Client: What surface does this minibinder cover? The target is a chemoreceptor zinc-binding domain-containing protein from Desulfobulbaceae.

Target: MDVTHIQVAIIGHLQWKSKLSDFFYGVDTLSVSQVPDHAGCDFGKWLYSSGLQEFSGYSEMKSVEALHKTFHEKIKHLVQMPEEKRKSPEGKQALEDFKIDCDTFVNLLETVQAKAERKSI

Starting binder: SEEGKRRPRRSVRQYRRESRRRNAAGGTEGSPAARDQEAAAREVERLIDRNPSAALPIESILLKALQ

Folding the sequences together gives this model.
Amino acid sequence: MDVTHIQVAIIGHLQWKSKLSDFFYGVDTLSVSQVPDHAGCDFGKWLYSSGLQEFSGYSEMKSVEALHKTFHEKIKHLVQMPEEKRKSPEGKQALEDFKIDCDTFVNLLETVQAKAERKSI
Amino acid sequence: SEEGKRRPRRSVRQYRRESRRRNAAGGTEGSPAARDQEAAAREVERLIDRNPSAALPIESILLKALQ
């Protein structure tokens, strides 16, 4: 199995944790126009064109698809949060919750990668 | 391969250097954002180490994160 799209997705989606942290703490700016829909990012384009079919033997892929869509929805929510809310305890908790959700998604991708690499030997 | 690790590791060093430069300019050294930037660099380093034969486009991904 070719796991390249999964490997690239792991790294690309992990980077959203620091991108959103930079935005929340004023290190950098971020606008909702910079956030693709789940089907429009590189991983999503692959997932819906061929990835779900290629990896149909892995039951985890149903969860991967659902979590990926939710991941992008959460990014948009956080980016659209007004500044006074982002500075509040509630806003900072939402950022921390997103980091946990990001780790959950990435761990699931790592599971699929490991299973697929074992079968490719 | 070991050759496939050198390019991504150079990109991680560049990411750290640029993050420190921006934090110094903005007065945000030691902030939660600076800690999260370092955590991201460590995560990528662990992924490079765990994928010894993989050729990952790490440079492109990390440089996009700096934009």
């Amino acid at each position: 199995m070719d796991v390249t799209h999964i490997q690239v997705a792991i790294i690309g989606h992990l980077q959203w944790k620091s991108k959103l942290s930079d935005f929340f703490y004023g290190v950098d700016t971020l606008s909702v126009s910079q956030v693709p829909d789940h089907a429009g990012c590189d991983f999503g384009k692959w997932l819906y064109s061929s990835g779900l079919q290629e990896f149909s033997g892995y039951s985890e892929m149903k969860s991967v698809e659902a979590l990926h869509k939710t991941f992008h929805e959460k990014i948009k929510h956080l980016v659209q949060m007004p500044e006074e809310k982002r500075k509040s305890p509630e806003g900072k908790q939402a950022l921390e919750d997103f980091k946990i959700d990001c780790d959950t998604f990435v761990n699931l991708l790592e599971t699929v990668q490991a299973k697929a690499e074992r079968k490719s030997i | 391969s070991e050759e496939g690790k050198r390019r991504p590791r150079r990109s991680v060093r560049q990411y750290r250097r640029e993050s420190r430069r921006r934090n110094a300019a903005g007065g945000t050294e030691g902030s939660p954002a600076a800690r999260d930037q370092e955590a991201a660099a460590r995560e990528v380093e662990r992924l490079i180490d765990r994928n010894p034969s993989a050729a990952l486009p790490i440079e492109s991904i990390l440089l996009k994160a700096l934009q």

Consultant: Mostly a helical face, running from the target's hydrophobic V8, I10, I11 and L14 to its polar K17, S18 and D22. Every structure and binding verdict here is computed from a model of the interface, not measured. Each variant is built on the best design so far, the incumbent, and compared with it.

Client: What does A33N do?

Consultant: It is predicted to bind better and becomes the incumbent. In the binder's second helix, A33 rests against target Y25; asparagine instead hydrogen-bonds to target D22. An amide plausibly suits this polar patch, though the binder also shifts, and its D36 gains a salt bridge to target K17.

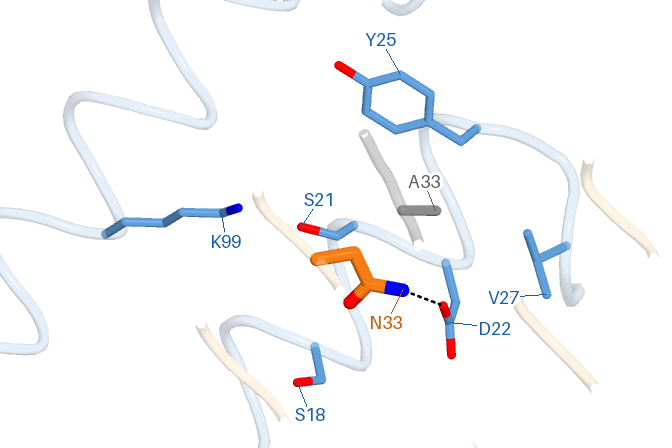
A33N near target S18, D22 and Y25, with the old side chain gray, the new one orange and target residues blue. The close-ups each come from a single predicted structure, whose polar contacts are dashed; only those that persist from model to model count as bonds in the text.

Client: And Y15L + A65M?

Consultant: Computed binding goes down sharply. Binder Y15, in the first helix, hydrogen-bonds to target Q15, which binder A65 touches from the third. Leucine cannot make that bond and methionine may crowd the site, but the model finds no reliable placement, and neither swap is isolated.

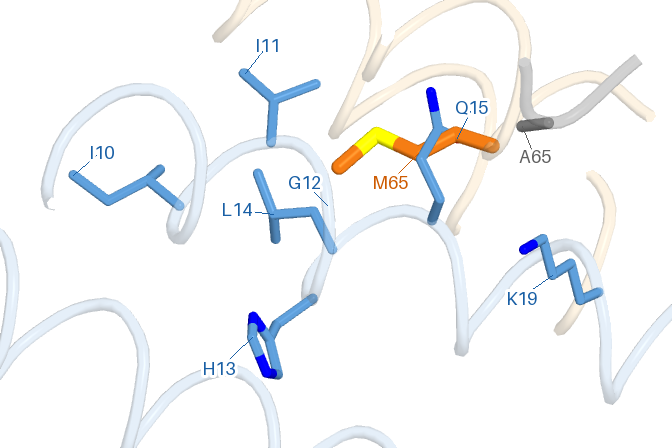
A65M, overlaid on the incumbent's pose, near target G12, Q15 and K19.

Client: What about V44M?

Consultant: It is far less likely to bind, by the model. Either side chain meets target I11 from the second helix, but with methionine, binder A54 loses target T4 and binder I61 loses target V8. The longer chain may disturb the neighboring fit.

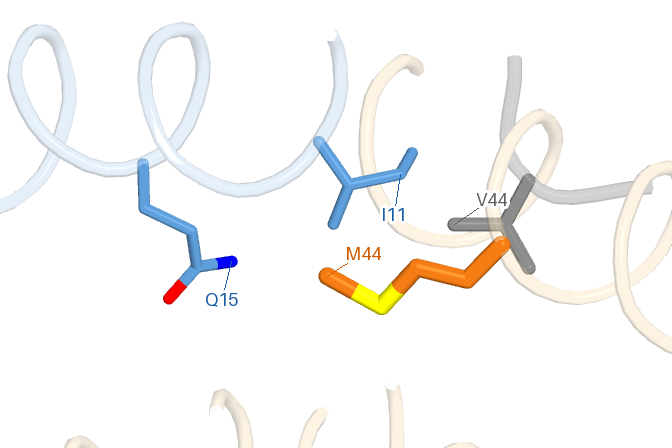
V44M beside target I11 and Q15.

Client: How does R50K + I61A fare?

Consultant: Computed binding goes up, and both swaps carry forward. In the second helix, R50 only grazes target Q113 and E117, whereas lysine forms a salt bridge with E117. In the third, I61 touches target V8, I11 and G12, while alanine keeps just I11. Charge pairing or reduced crowding could be responsible.

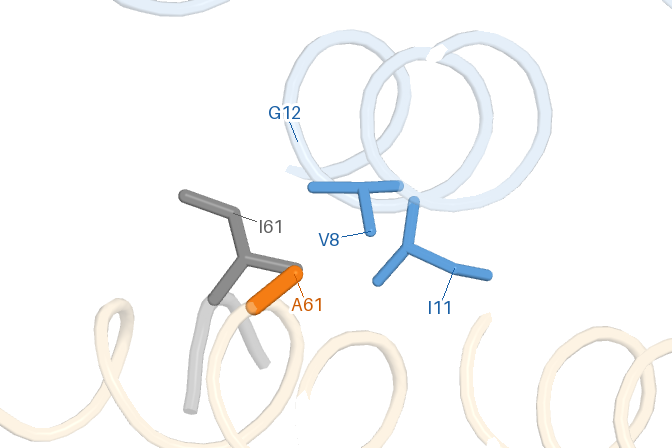
I61A facing target V8, I11 and G12.

Client: What happens with E43L + A61I?

Consultant: The pair is predicted to bind much worse. Second-helix E43 lies against target I10, I11 and L14, near the like-charged target E110, and binder A61 touches I11. Leucine would remove that repulsion, yet the variant has no dependable pose whose contacts could explain the loss.

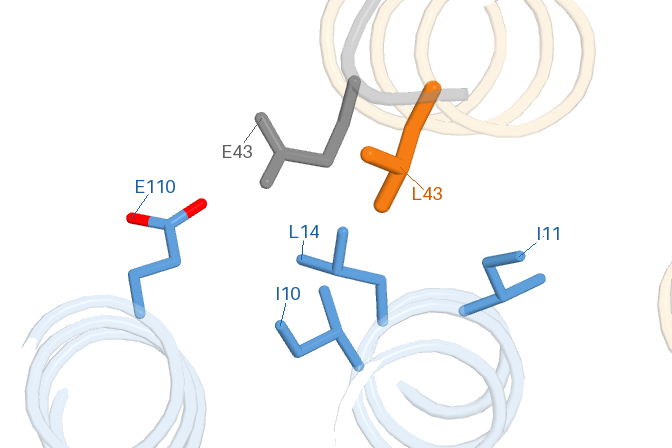
E43L among target I10, I11, L14 and E110.

Client: And A61I alone?

Consultant: Computed binding falls steeply, so alanine stays. Isoleucine regains target V8 and G12 alongside I11, but more contact need not mean a better fit. A small residue probably lets the helices sit together more comfortably, which suggests I61A contributes to the earlier gain.

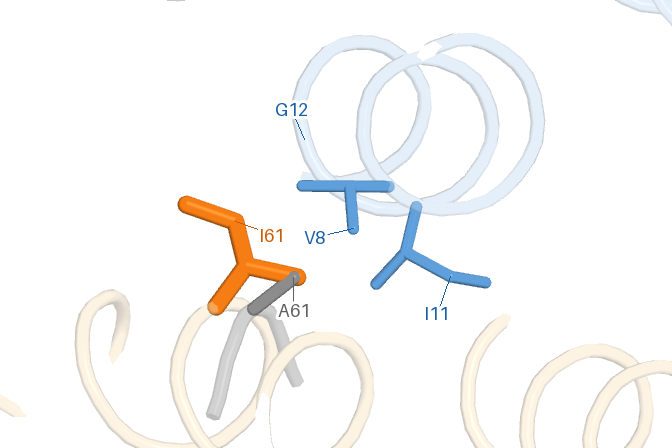
A61I opposite target V8, I11 and G12.

Client: What does G26A change?

Consultant: Predicted binding is about the same, and the incumbent stays. The first-helix glycine hardly reaches target V27; alanine's methyl group settles against it, with no evident benefit.

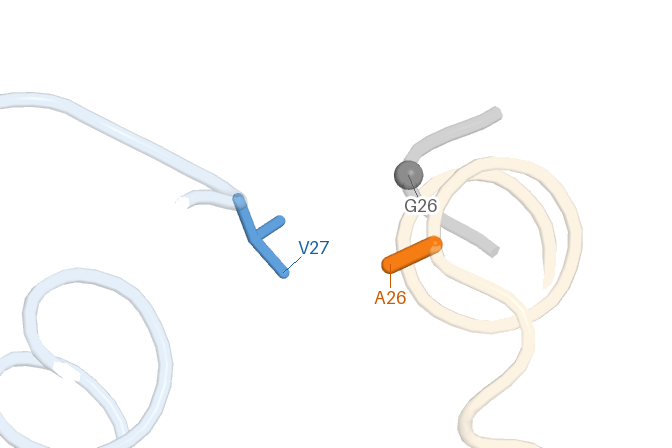
G26A next to target V27.

Client: How about S19T + G26A + A40V + K50R?

Consultant: This variant is more likely to bind, by the model, and takes over as incumbent. In the first helix, position 19 still has no lasting target contact, and A26 meets target V27. In the second, V40 skims target L14 as well as I11 and Q15, and R50 keeps the salt bridge to target E117. Binder Q37 also gains target S18, while some other contacts lapse. No single swap can take the credit.

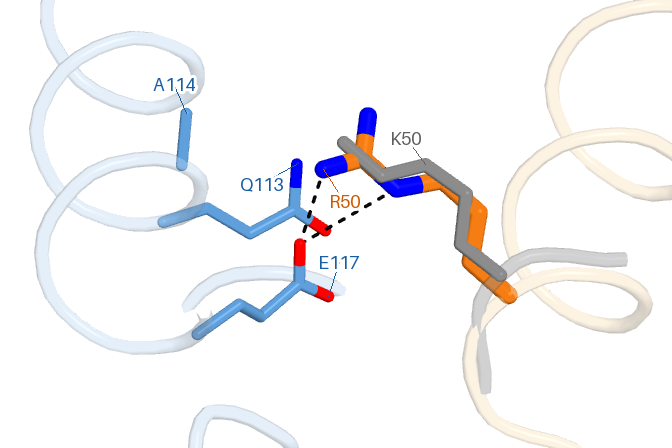
K50R near target Q113, A114 and E117.

Client: What about P57D?

Consultant: Computed binding holds roughly level, so the swap is not kept. Third-helix P57 touches target T4 and V8, and aspartate retains only T4. That V8 contact appears dispensable.

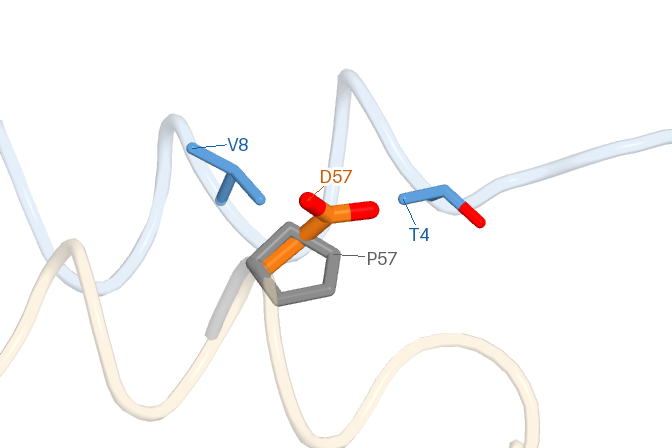
P57D beside target T4 and V8.

Client: And A54T + I58W?

Consultant: The model makes it far less likely to bind. Binder loop position 54 loses target T4, while third-helix tryptophan adds target I11 to isoleucine's contact with Q7. The binder shifts, losing its hydrogen bonds from Y15 to target Q15 and from N33 to target S18. Added bulk at either position may displace it.

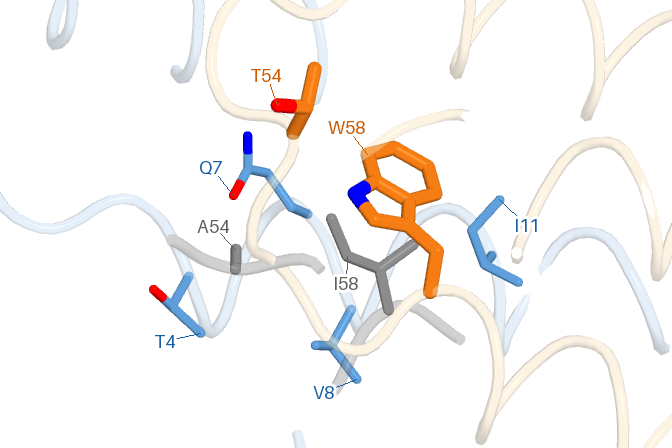
A54T + I58W near target T4, Q7, V8 and I11.

Client: Where does E43H + L47F land?

Consultant: Far below the incumbent in computed binding. Histidine trades glutamate's contact with target I11 for a hydrogen bond to target Q7. A helical turn away, binder L47 spans target Q7, I10 and I11, but phenylalanine reaches only Q7. Poorer coverage of those isoleucines is a plausible cause; binder N51 also loses its hydrogen bond to target Q7.

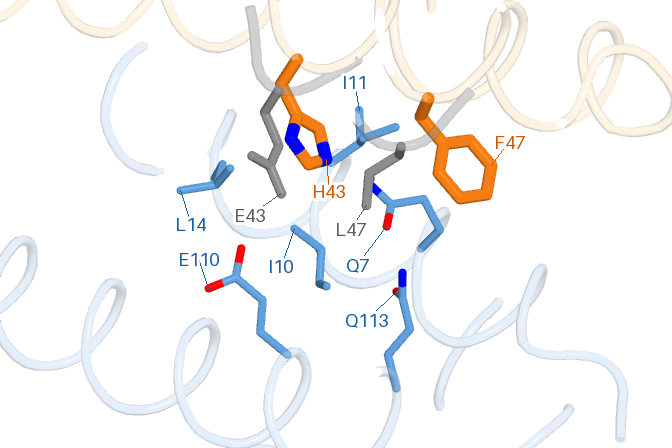
E43H + L47F facing target Q7, I10, I11 and E110.

Client: What comes of P57I + I58D?

Consultant: It is predicted to bind much worse. Position 57 gives up target T4 and V8 and merely brushes Q7, position 58 loses its hold on that glutamine, and the binder moves. Aspartate may be costly beside a hydrophobic patch, though the two effects cannot be separated.

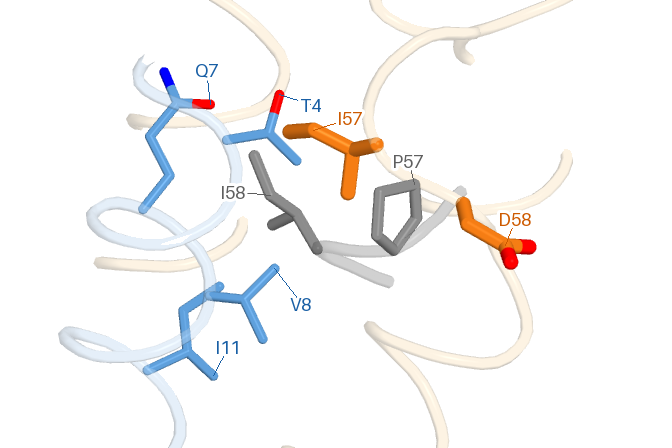
P57I + I58D near target T4, Q7, V8 and I11.

Client: And D36N + N51R?

Consultant: Computed binding drops a long way, with no trustworthy placement. Binder D36 pairs with target K17 and K99, and neutral asparagine cannot form those salt bridges. Binder loop residue N51 hydrogen-bonds to target Q7, where arginine may be too long. Either swap could account for the drop.

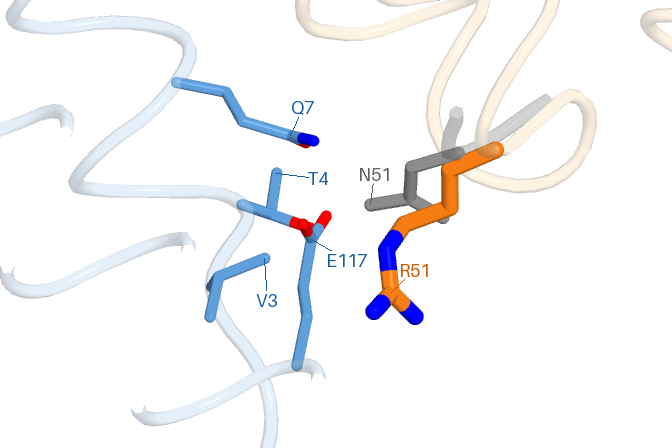
N51R near target T4, Q7 and E117.

Client: What does R46A do?

Consultant: It leaves predicted binding essentially unchanged, and the incumbent stands. The second helix loses a salt bridge to target E110, while binder V40 gains target I11 and binder R50 hydrogen-bonds to target Q113, perhaps compensating.

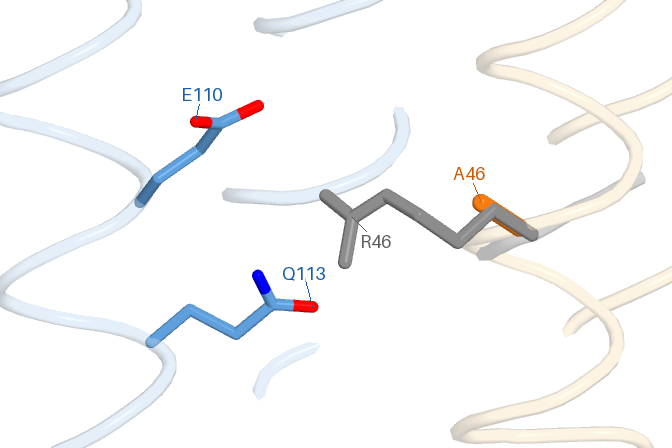
R46A beside target E110 and Q113.

Client: How does V44Y compare?

Consultant: It is less likely to bind, by the model. Valine sits against target I11, which the larger tyrosine scarcely contacts, and hydrogen bonds to target Q15 and S18 are lost elsewhere. Together with V44M, this suggests a site suited to a compact side chain.

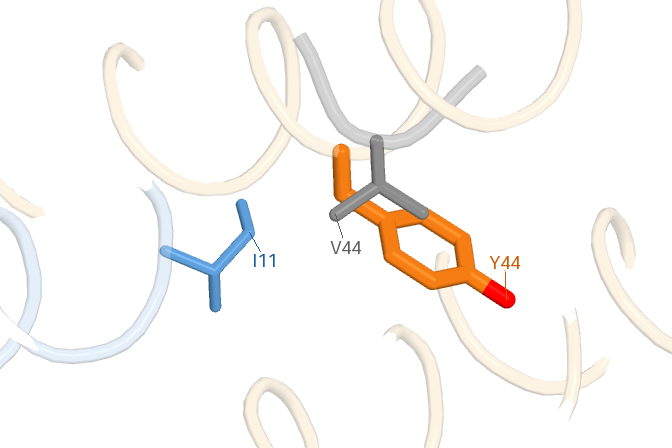
V44Y next to target I11.

Client: What about Y15H?

Consultant: Computed binding goes down. Tyrosine hydrogen-bonds to target Q15, whereas histidine, perhaps too short, finds no stable partner. New contacts from binder L66 to target W16 and K19 apparently do not make up for it.

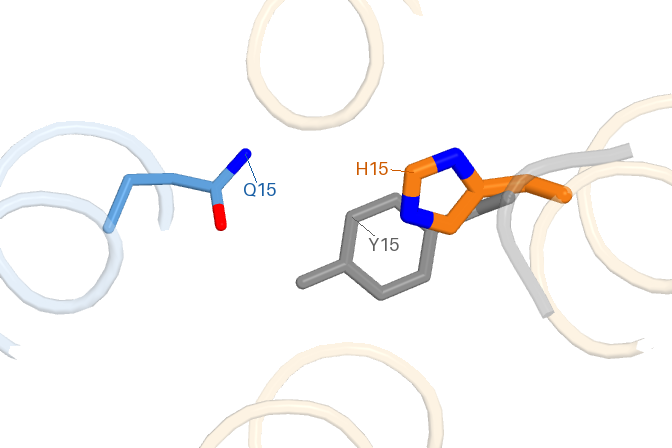
Y15H near target Q15.

Client: And N33T + E43Y?

Consultant: That variant is predicted to bind far worse. Threonine keeps the hydrogen bond to target D22 but not the one to S18. Tyrosine leaves target I11 for I10 and a hydrogen bond to E110. Salt bridges from binder D36 to target K17 and from binder R46 to target E110 also break, so the cost may be spread across the interface.

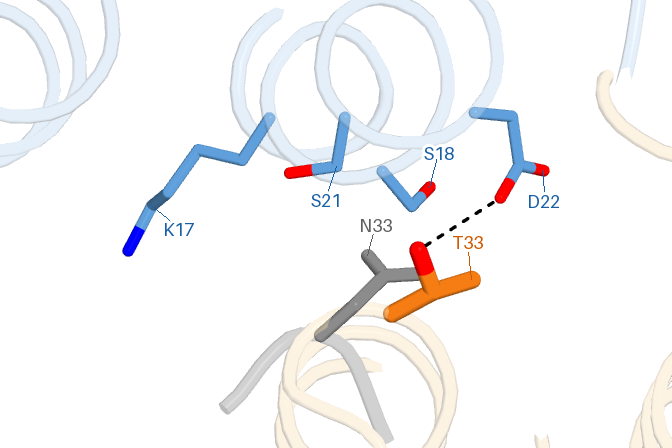
N33T among target K17, S18, S21 and D22.

Client: Which design ranks highest overall?

Consultant: The one carrying S19T + G26A + A33N + A40V + I61A, with position 50 back at arginine. It is predicted to bind far better than the start, with a confidently modeled interface.

Its sequence: SEEGKRRPRRSVRQYRRETRRRNAAAGTEGSPNARDQEAVAREVERLIDRNPSAALPIESALLKALQ

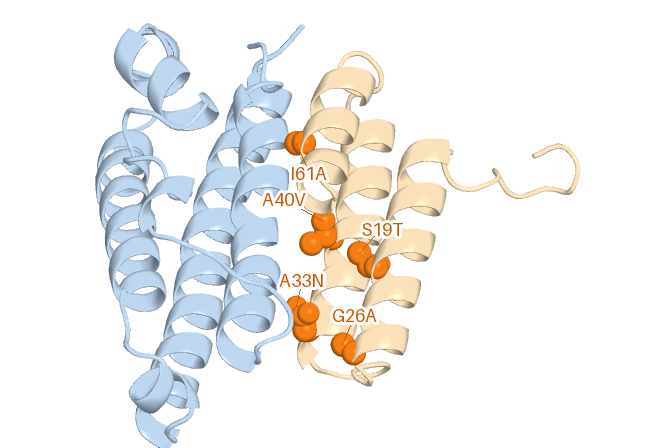
The whole final complex, with the target pale blue, the binder pale orange and side chains that differ from the start as orange spheres.

Client: So what does this target want from a binder?

Consultant: The predictions favor modestly sized hydrophobic side chains around target I10 and I11: binder V44, L47 and a small A61. Single swaps support that at 44 and 61. On the polar stretch, they favor binder Y15 reaching target Q15, binder N33 bonding to target S18 and D22, and, less certainly, an acidic binder D36 between target K17 and K99. The best design also pairs its N51 with target Q7 and a basic residue at 50 with target E117.

The binder tolerates alanine at 46 and aspartate at 57. The predictions argue against enlarging 44 or 61 and against shortening Y15. Swaps at 43, 47, 54, 58 and 65 also deserve caution, though their losses appear only in pairs.